The starting design is a 74-residue minibinder with no well-defined position on its target, methionine--tRNA ligase subunit beta from Lactobacillales (possibly a single domain of it). All structures and binding effects described here are computed, and none is measured.

Target: GLTVVAKGTPIFPRLDMDEEIAYIQAQMGGSSAISQEEEKEWDPADVELKNKKAAIKFEDFDKVEIRVAEVKEVAKVEGSDKLLKFRLDAGDGQDRQILSGIAKYYPNEQELVGKKVQIVANLKPRKMMGLLSQGMILSAEHGDNLTLLTVDPSVPNGSQIG

Starting design: SRLRRLLRRMLRALARLGFSELVEDYEQYLEGPSRYGGEDPEEDAKNYINYFLMFFEENPEEFERFIEELRREQ

Here is the predicted structure of the unmutated complex.
């Protein structure tokens, strides 16, 4: 049979300012320098929120079950160059399986074994390429890249997130 | 594209031959979130064509019926 091995995948700013005149003005009660410093105070009411989706209520978010899960095994899916198959301990008493289309971002997928990740646990299970997927692993997209969201190893498997 | 057209022909042939579980597998894949690899229709077509061919490698008696049906779909 055809064995398609779809298998697979690398800064700090600083600022300074000039103080000779500002210091003298502050010592002699030069109100101009003091006024400038007071004008820079952060006020959350001034923040423009640039949300990309409509607002929701807490009860909408509360419908989503998010858990800590430990990656027990990872494998490439035969015939697919996109899918990784994860076996996870999410605190169910039995491991669960989740498929994720992130293979190109983790060419050495074995590095994920033992890490703790965040999953949406209560998605309706579905099949993908004949394999059952029982949730979704959360990730962050940034530019043309993707990074799985991890959890500190001390947090028990199955712990609720949110 | 040629892969998407081939996939559609394969899906029709699979449906006529009674392989509804393979057709449903594809349909469920399309309904998933984008993180399930549904963001690129050309790549999805390639992957599902491969999956169906792998199925027939394991079921060679069905392969001849599939090829005959696929020819009728031309």
């Amino acid at each position: 049979g055809l064995t398609v091995v779809a298998k697979g995948t690398p800064i700090f700013p600083r600022l300074d300012m000039d103080e000779e005149i500002a210091y003298i003005q502050a010592q002699m009660g030069g109100s101009s320098a003091i006024s400038q410093e007071e004008e820079k105070e952060w006020d959350p009411a001034d923040v423009e929120l640039k949300n990309k989706k409509a607002a929701i209520k807490f009860e909408d978010f509360d419908k989503v079950e998010i858990r800590v899960a430990e990656v027990k095994e990872v494998a490439k899916v035969e015939g697919s160059d996109k899918l990784l198959k994860f076996r996870l301990d999410a605190g169910d008493g039995q491991d669960r399986q989740i498929l994720s289309g992130i293979a190109k971002y983790y060419p050495n997928e074995q590095e994920l074994v033992g890490k703790k990740v965040q999953i949406v646990a209560n998605l309706k299970p579905r099949k993908m390429m004949g394999l059952l997927s029982q949730g979704m692993i959360l990730s962050a997209e940034h530019g043309d890249n993707l990074t799985l969201l991890t959890v500190d190893p001390s947090v028990p498997n199955g712990s609720q997130i949110g | 594209s040629r892969l998407r057209r081939l996939l559609r022909r394969m899906l029709r042939a699979l449906a006529r031959l009674g392989f509804s579980e393979l057709v449903e597998d594809y349909e469920q894949y399309l309904e998933g979130p984008s993180r399930y690899g549904g963001e690129d229709p050309e790549e999805d077509a390639k992957n599902y064509i491969n999956y169906f061919l792998m199925f027939f490698e394991e079921n060679p008696e069905e392969f001849e019926r599939f090829i005959e049906e696929l020819r009728r779909e031309q």

Each trial modifies the baseline, meaning the best design so far, and is compared with it.

The first trial, G38L, is predicted to be neutral. Leucine adds bulk to a flexible binder loop, but the placement on the target stays uncertain, and the glycine is kept.

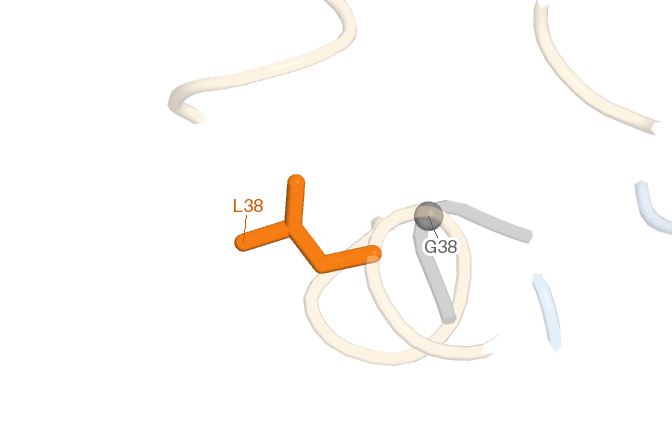
G38L, with no target residue near enough to draw; close-ups show old side chains in gray, new ones in orange and target residues in blue. Only one of the repeated predictions is pictured each time, with dashes for its possible hydrogen bonds; some don't hold up in repeat predictions, and the text doesn't count them.

Q28N outperforms the starting design in silico and becomes the baseline. The binder now has a defined pose, in which N28, in helix 2, lies against target R126 and hydrogen-bonds to the backbone of target K127. Asparagine is one methylene shorter than glutamine, which may put its amide at a better distance from that strand.

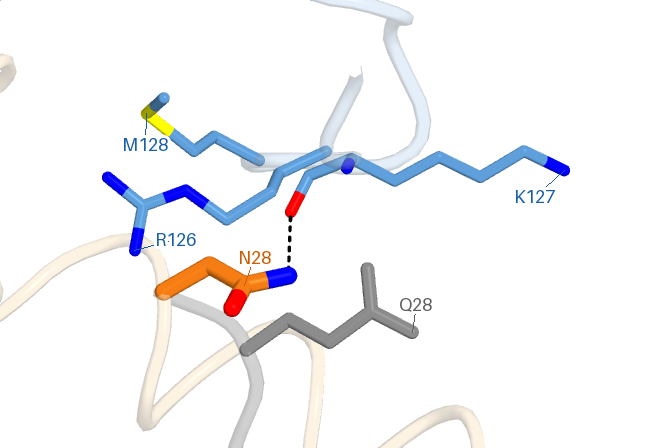
Q28N with target R126, K127 and M128.

G32Y+M54R is predicted to boost binding, and both substitutions carry forward. Neither original residue has a consistent partner. Now Y32 in helix 2 sets its ring against target M136, and R54 in helix 3 forms a salt bridge with target E78. Either or both could account for the gain.

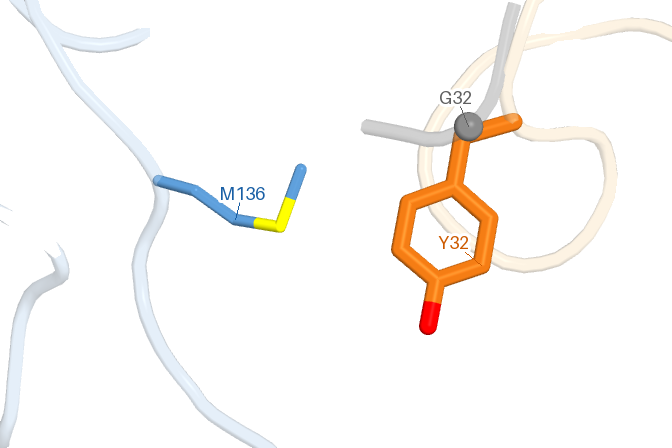
G32Y with target M136.

L6Y+Y29T underperforms in silico and is dropped. Binder Y29 rests on target L83, whereas the smaller threonine only grazes target M128. In helix 1, Y6 reaches target I24, which L6 does not, and the binder shifts to make further contacts at target I21, I24 and K127. Losing the ring at 29 may outweigh these, though the two substitutions cannot be separated.

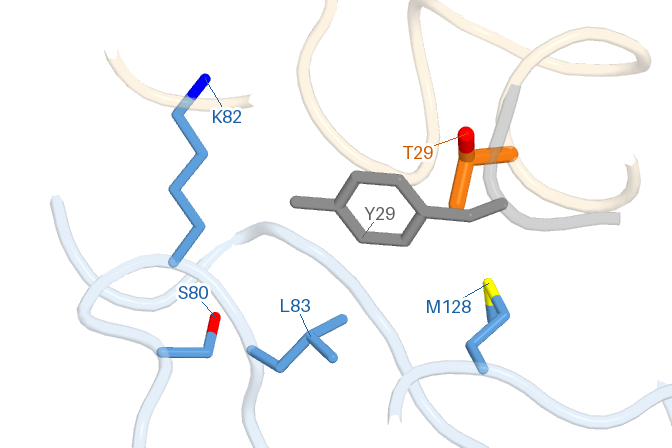
Y29T with target S80, K82, L83 and M128.

The reversion N28Q is predicted to be strongly deleterious. The contacts with target R126 and K127 give way to an uncertain pose, even with binder Y32 and R54 present. This supports the idea that the amide's reach matters, and N28 stays.

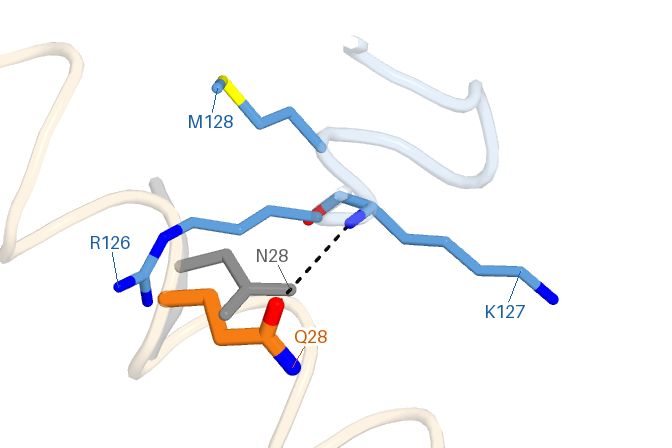
N28Q with target R126, K127 and M128.

P33F is predicted to be beneficial and joins the baseline. The proline has no regular partner, while phenylalanine nestles against target K82, L83 and G101. As the binder resettles, its Y32 leaves target M136 for G101, hydrogen-bonding to the backbone there. Binder D25 gains contact with target K127, and binder Y51 loses a hydrogen bond to target G130. The ring probably helps by covering nonpolar surface, and removing proline may also ease helix 2.

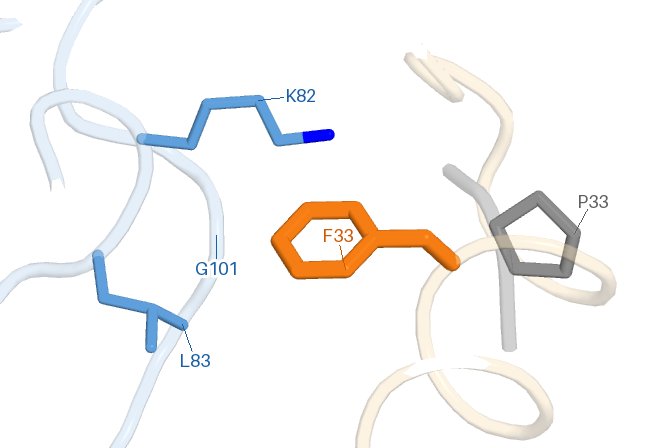
P33F with target K82, L83 and G101.

Y48F is predicted to diminish binding, so the tyrosine remains. Both rings at this helix 3 position touch target M129, but only tyrosine has a hydroxyl to hydrogen-bond with its backbone. That bond seems worth more than the one binder Y51 regains with target G130 in the shifted pose.

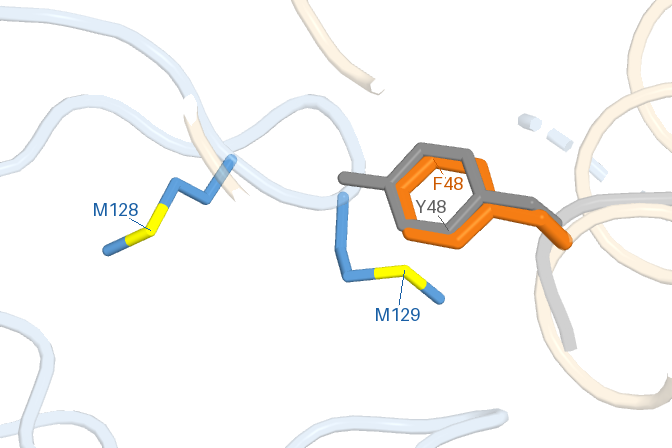
Y48F with target M128 and M129.

D44E underperforms badly in silico and is discarded. D44, in helix 3, forms a salt bridge with target K82, but glutamate finds no lasting partner despite its identical charge. The binder moves, and its G38 backbone also loses a hydrogen bond to that lysine. The geometry appears to suit the shorter acid.

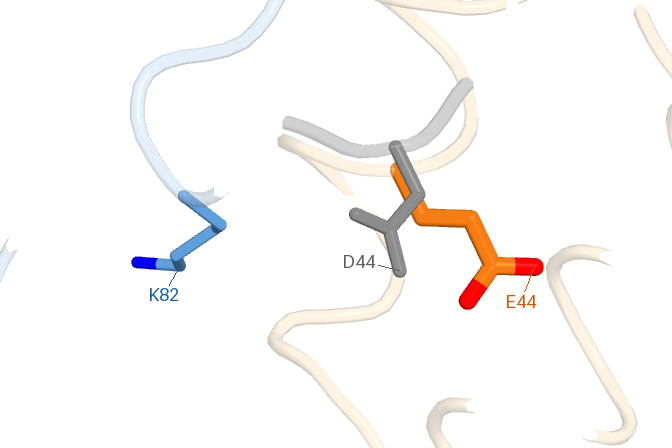
D44E with target K82.

F33L is predicted to be very harmful and is not kept. Of the ring's three target partners, K82, L83 and G101, leucine retains only K82. Binder Y32 also loses its hold on target G101, while binder Y29 picks up target S80. Hydrophobicity alone seems insufficient without the broad, flat ring.

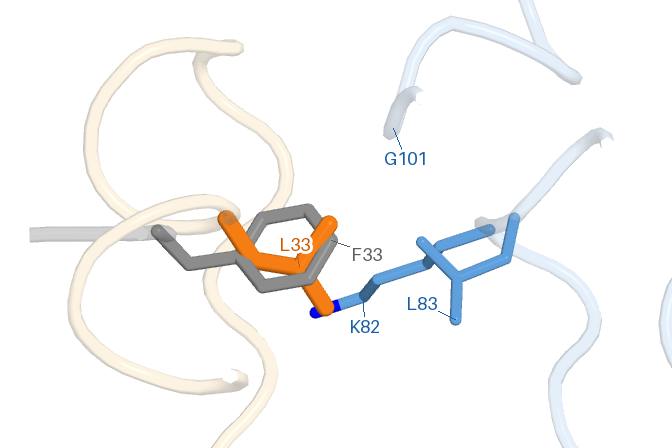
F33L with target K82, L83 and G101.

F33Y is predicted to diminish binding sharply, leaving F33 in place. With one added hydroxyl, the binder no longer has a reliable pose. The site beside target L83 and G101 may lack room or a polar partner for that group.

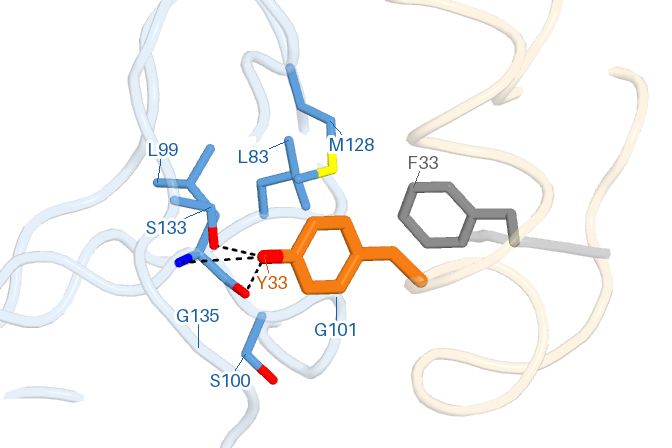
F33Y with target L83, L99, S100, G101, M128, S133 and G135.

The substitution D25Q is predicted to be highly deleterious and is rejected. Binder D25, in helix 2, lies along target K127, M128 and M129 and hydrogen-bonds to the backbone at M129 and G130. Glutamine keeps only the K127 contact and the G130 bond, and binder N47 comes away from target G79. A compact carboxylate probably fits the loop's backbone NH groups better than a longer, neutral amide.

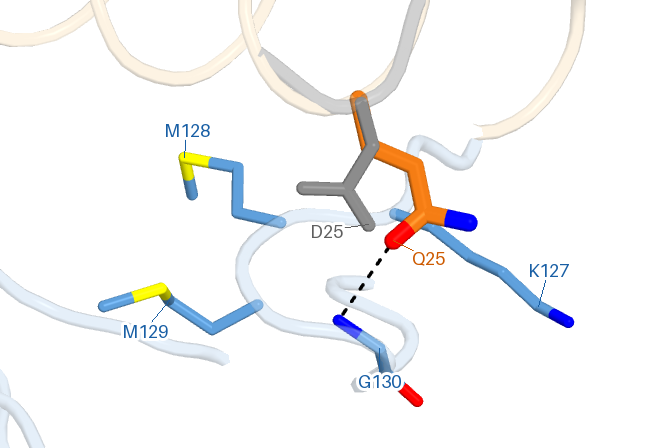
D25Q with target K127, M128, M129 and G130.

Y36E+N47A outperforms the baseline in silico and replaces it. Binder Y36 sits against target M136, whereas glutamate just brushes M136 and E141. Binder N47 touches target G79 and hydrogen-bonds to its backbone, whereas alanine only skims G79 and M129. The contacts do not explain the gain, and neither substitution can be credited alone.

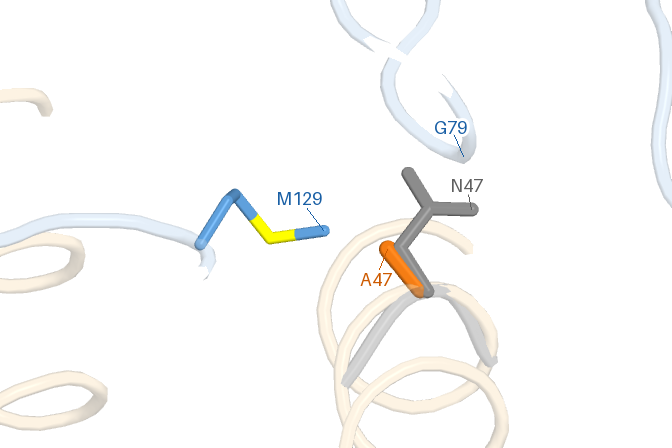
N47A with target G79 and M129.

Y29L+Y48H is predicted to be severely harmful and is set aside. Binder Y29 spans target K82, L83, M128 and M129, and binder Y48 holds M129 by contact and a hydrogen bond. With both replaced, the pose becomes uncertain. The smaller side chains plausibly cannot cover the same surface, though each one's share of the loss is unknown.

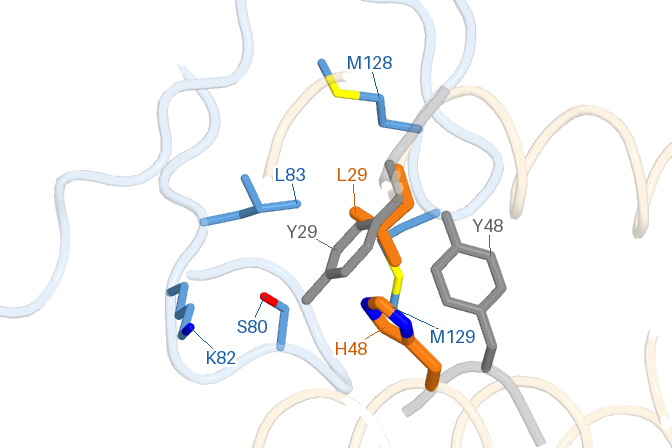
Y29L+Y48H with target S80, K82, L83, M128 and M129.

N28L underperforms in silico, so asparagine is retained. Leucine touches target R126 and M128 but cannot hydrogen-bond to the K127 backbone. In the shifted pose binder F33 gains contacts, while binder E31 loses its salt bridge to target R126. Together with the glutamine results, this suggests that position 28 needs both short reach and polarity.

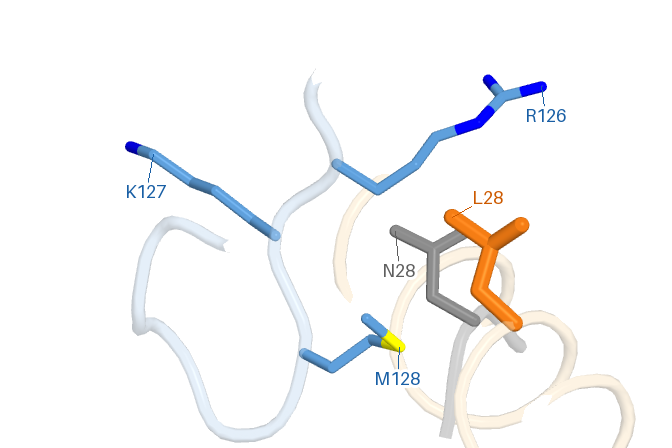
N28L with target R126, K127 and M128.

E39D+D44L is predicted to diminish binding greatly, and neither substitution is adopted. In the binder's loop, D39 forms a salt bridge with target K82, which E39 hardly reaches. L44, however, loses the existing bridge to that lysine, and binder Y32 slips off target S100 and G101. As with D44E, the result suggests that aspartate at 44 is hard to replace, even by a nearby acid.

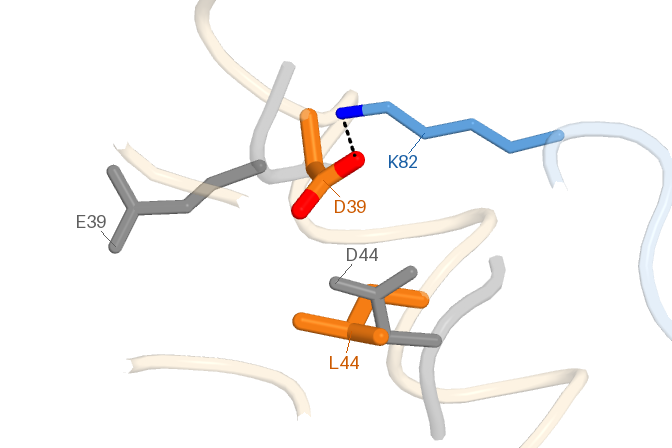
E39D+D44L with target K82.

F63Y+F66L, in helix 4, is predicted to be harmless but no improvement, so the baseline stands. Neither phenylalanine consistently meets the target. Y63 makes only glancing contact with target Q25 and L66 has no steady partner, which fits positions outside the main interface.

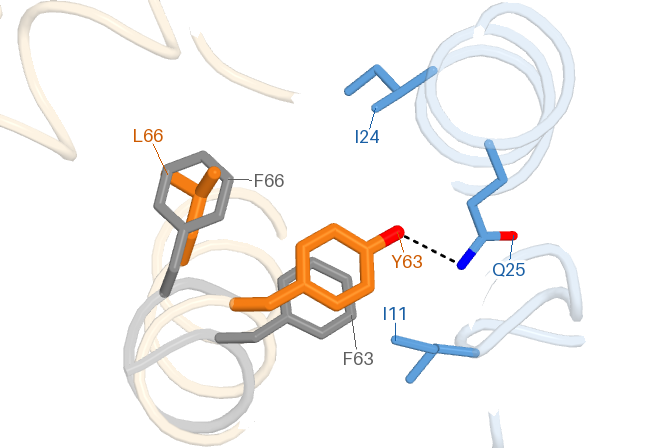
F63Y+F66L with target I11, I24 and Q25.

L3K+E36D performs about as well as the baseline in silico and is not carried forward. Unlike L3, binder K3 reaches target M28, and the pose adjusts to add contacts with target M129 and I21. Binder D36 sits close to the like-charged target E141, which E36 only brushes. These effects may cancel, or each may be small.

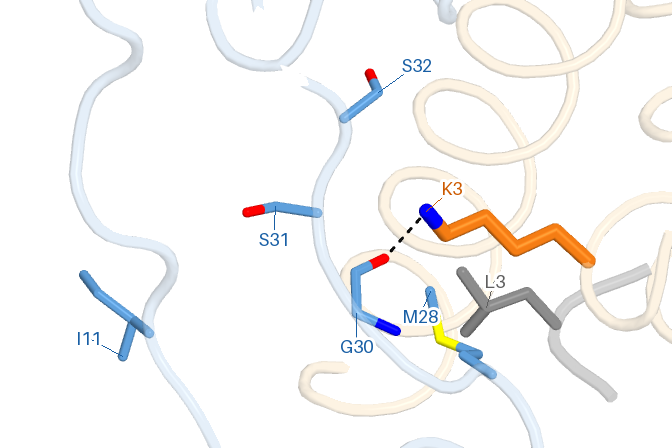
L3K with target I11, M28, G30, S31 and S32.

K46I is predicted to be neutral, and the lysine stays. Neither side chain at this helix 3 position engages the target consistently. A pose shift brings binder E43 against target K82, to no evident benefit.

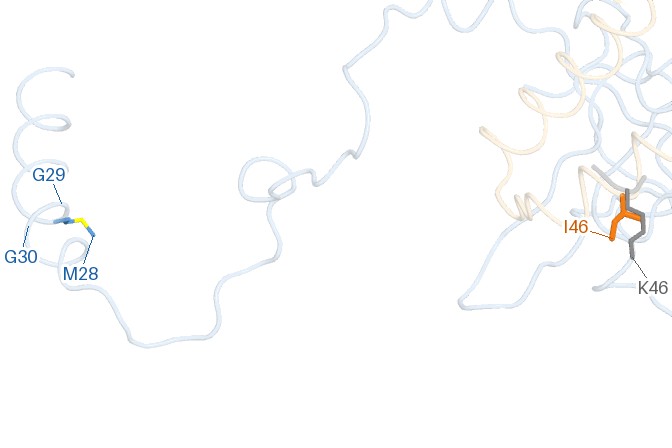
K46I with target M28, G29 and G30.

The best design overall is Q28N+G32Y+P33F+Y36E+N47A+M54R. It far outperforms the starting design in silico and has a confidently predicted interface.

Final design: SRLRRLLRRMLRALARLGFSELVEDYENYLEYFSREGGEDPEEDAKAYINYFLRFFEENPEEFERFIEELRREQ

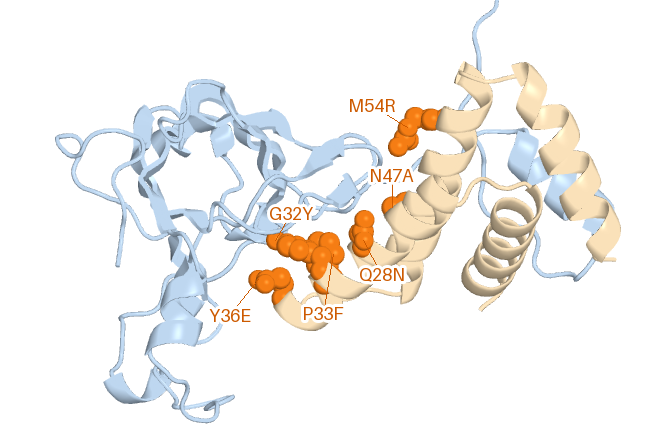
The final complex, with the target in pale blue, the binder in pale orange and side chains that differ from the start as orange spheres.

The predictions favor a binder that grips the target's R126 to G130 stretch with precisely sized polar groups. On the binder, that means aspartate at 25 for the M129 and G130 backbone, asparagine at 28 for the K127 backbone, and tyrosine at 48 for the M129 backbone. They also favor aspartate at 44, paired with target K82. Binder E31 adds a salt bridge to target R126, though it is never varied.

Aromatic rings supply most of the remaining contact. Binder Y29 covers target K82, L83, M128 and M129, Y32 covers S100, G101 and M128, and Y51 covers M129 and G130. The evidence is clearest at binder position 33, where phenylalanine, against target K82, L83 and G101, is preferred over proline, leucine and tyrosine.

The predictions argue against lengthening the side chains at 25, 28 or 44, removing the hydrogen-bonding group at 28 or 48, and shrinking or hydroxylating F33. Replacing Y29 also looks risky, although it is only tried in pairs. The substitutions tried at 3, 46, 63 and 66, away from this core, make little predicted difference.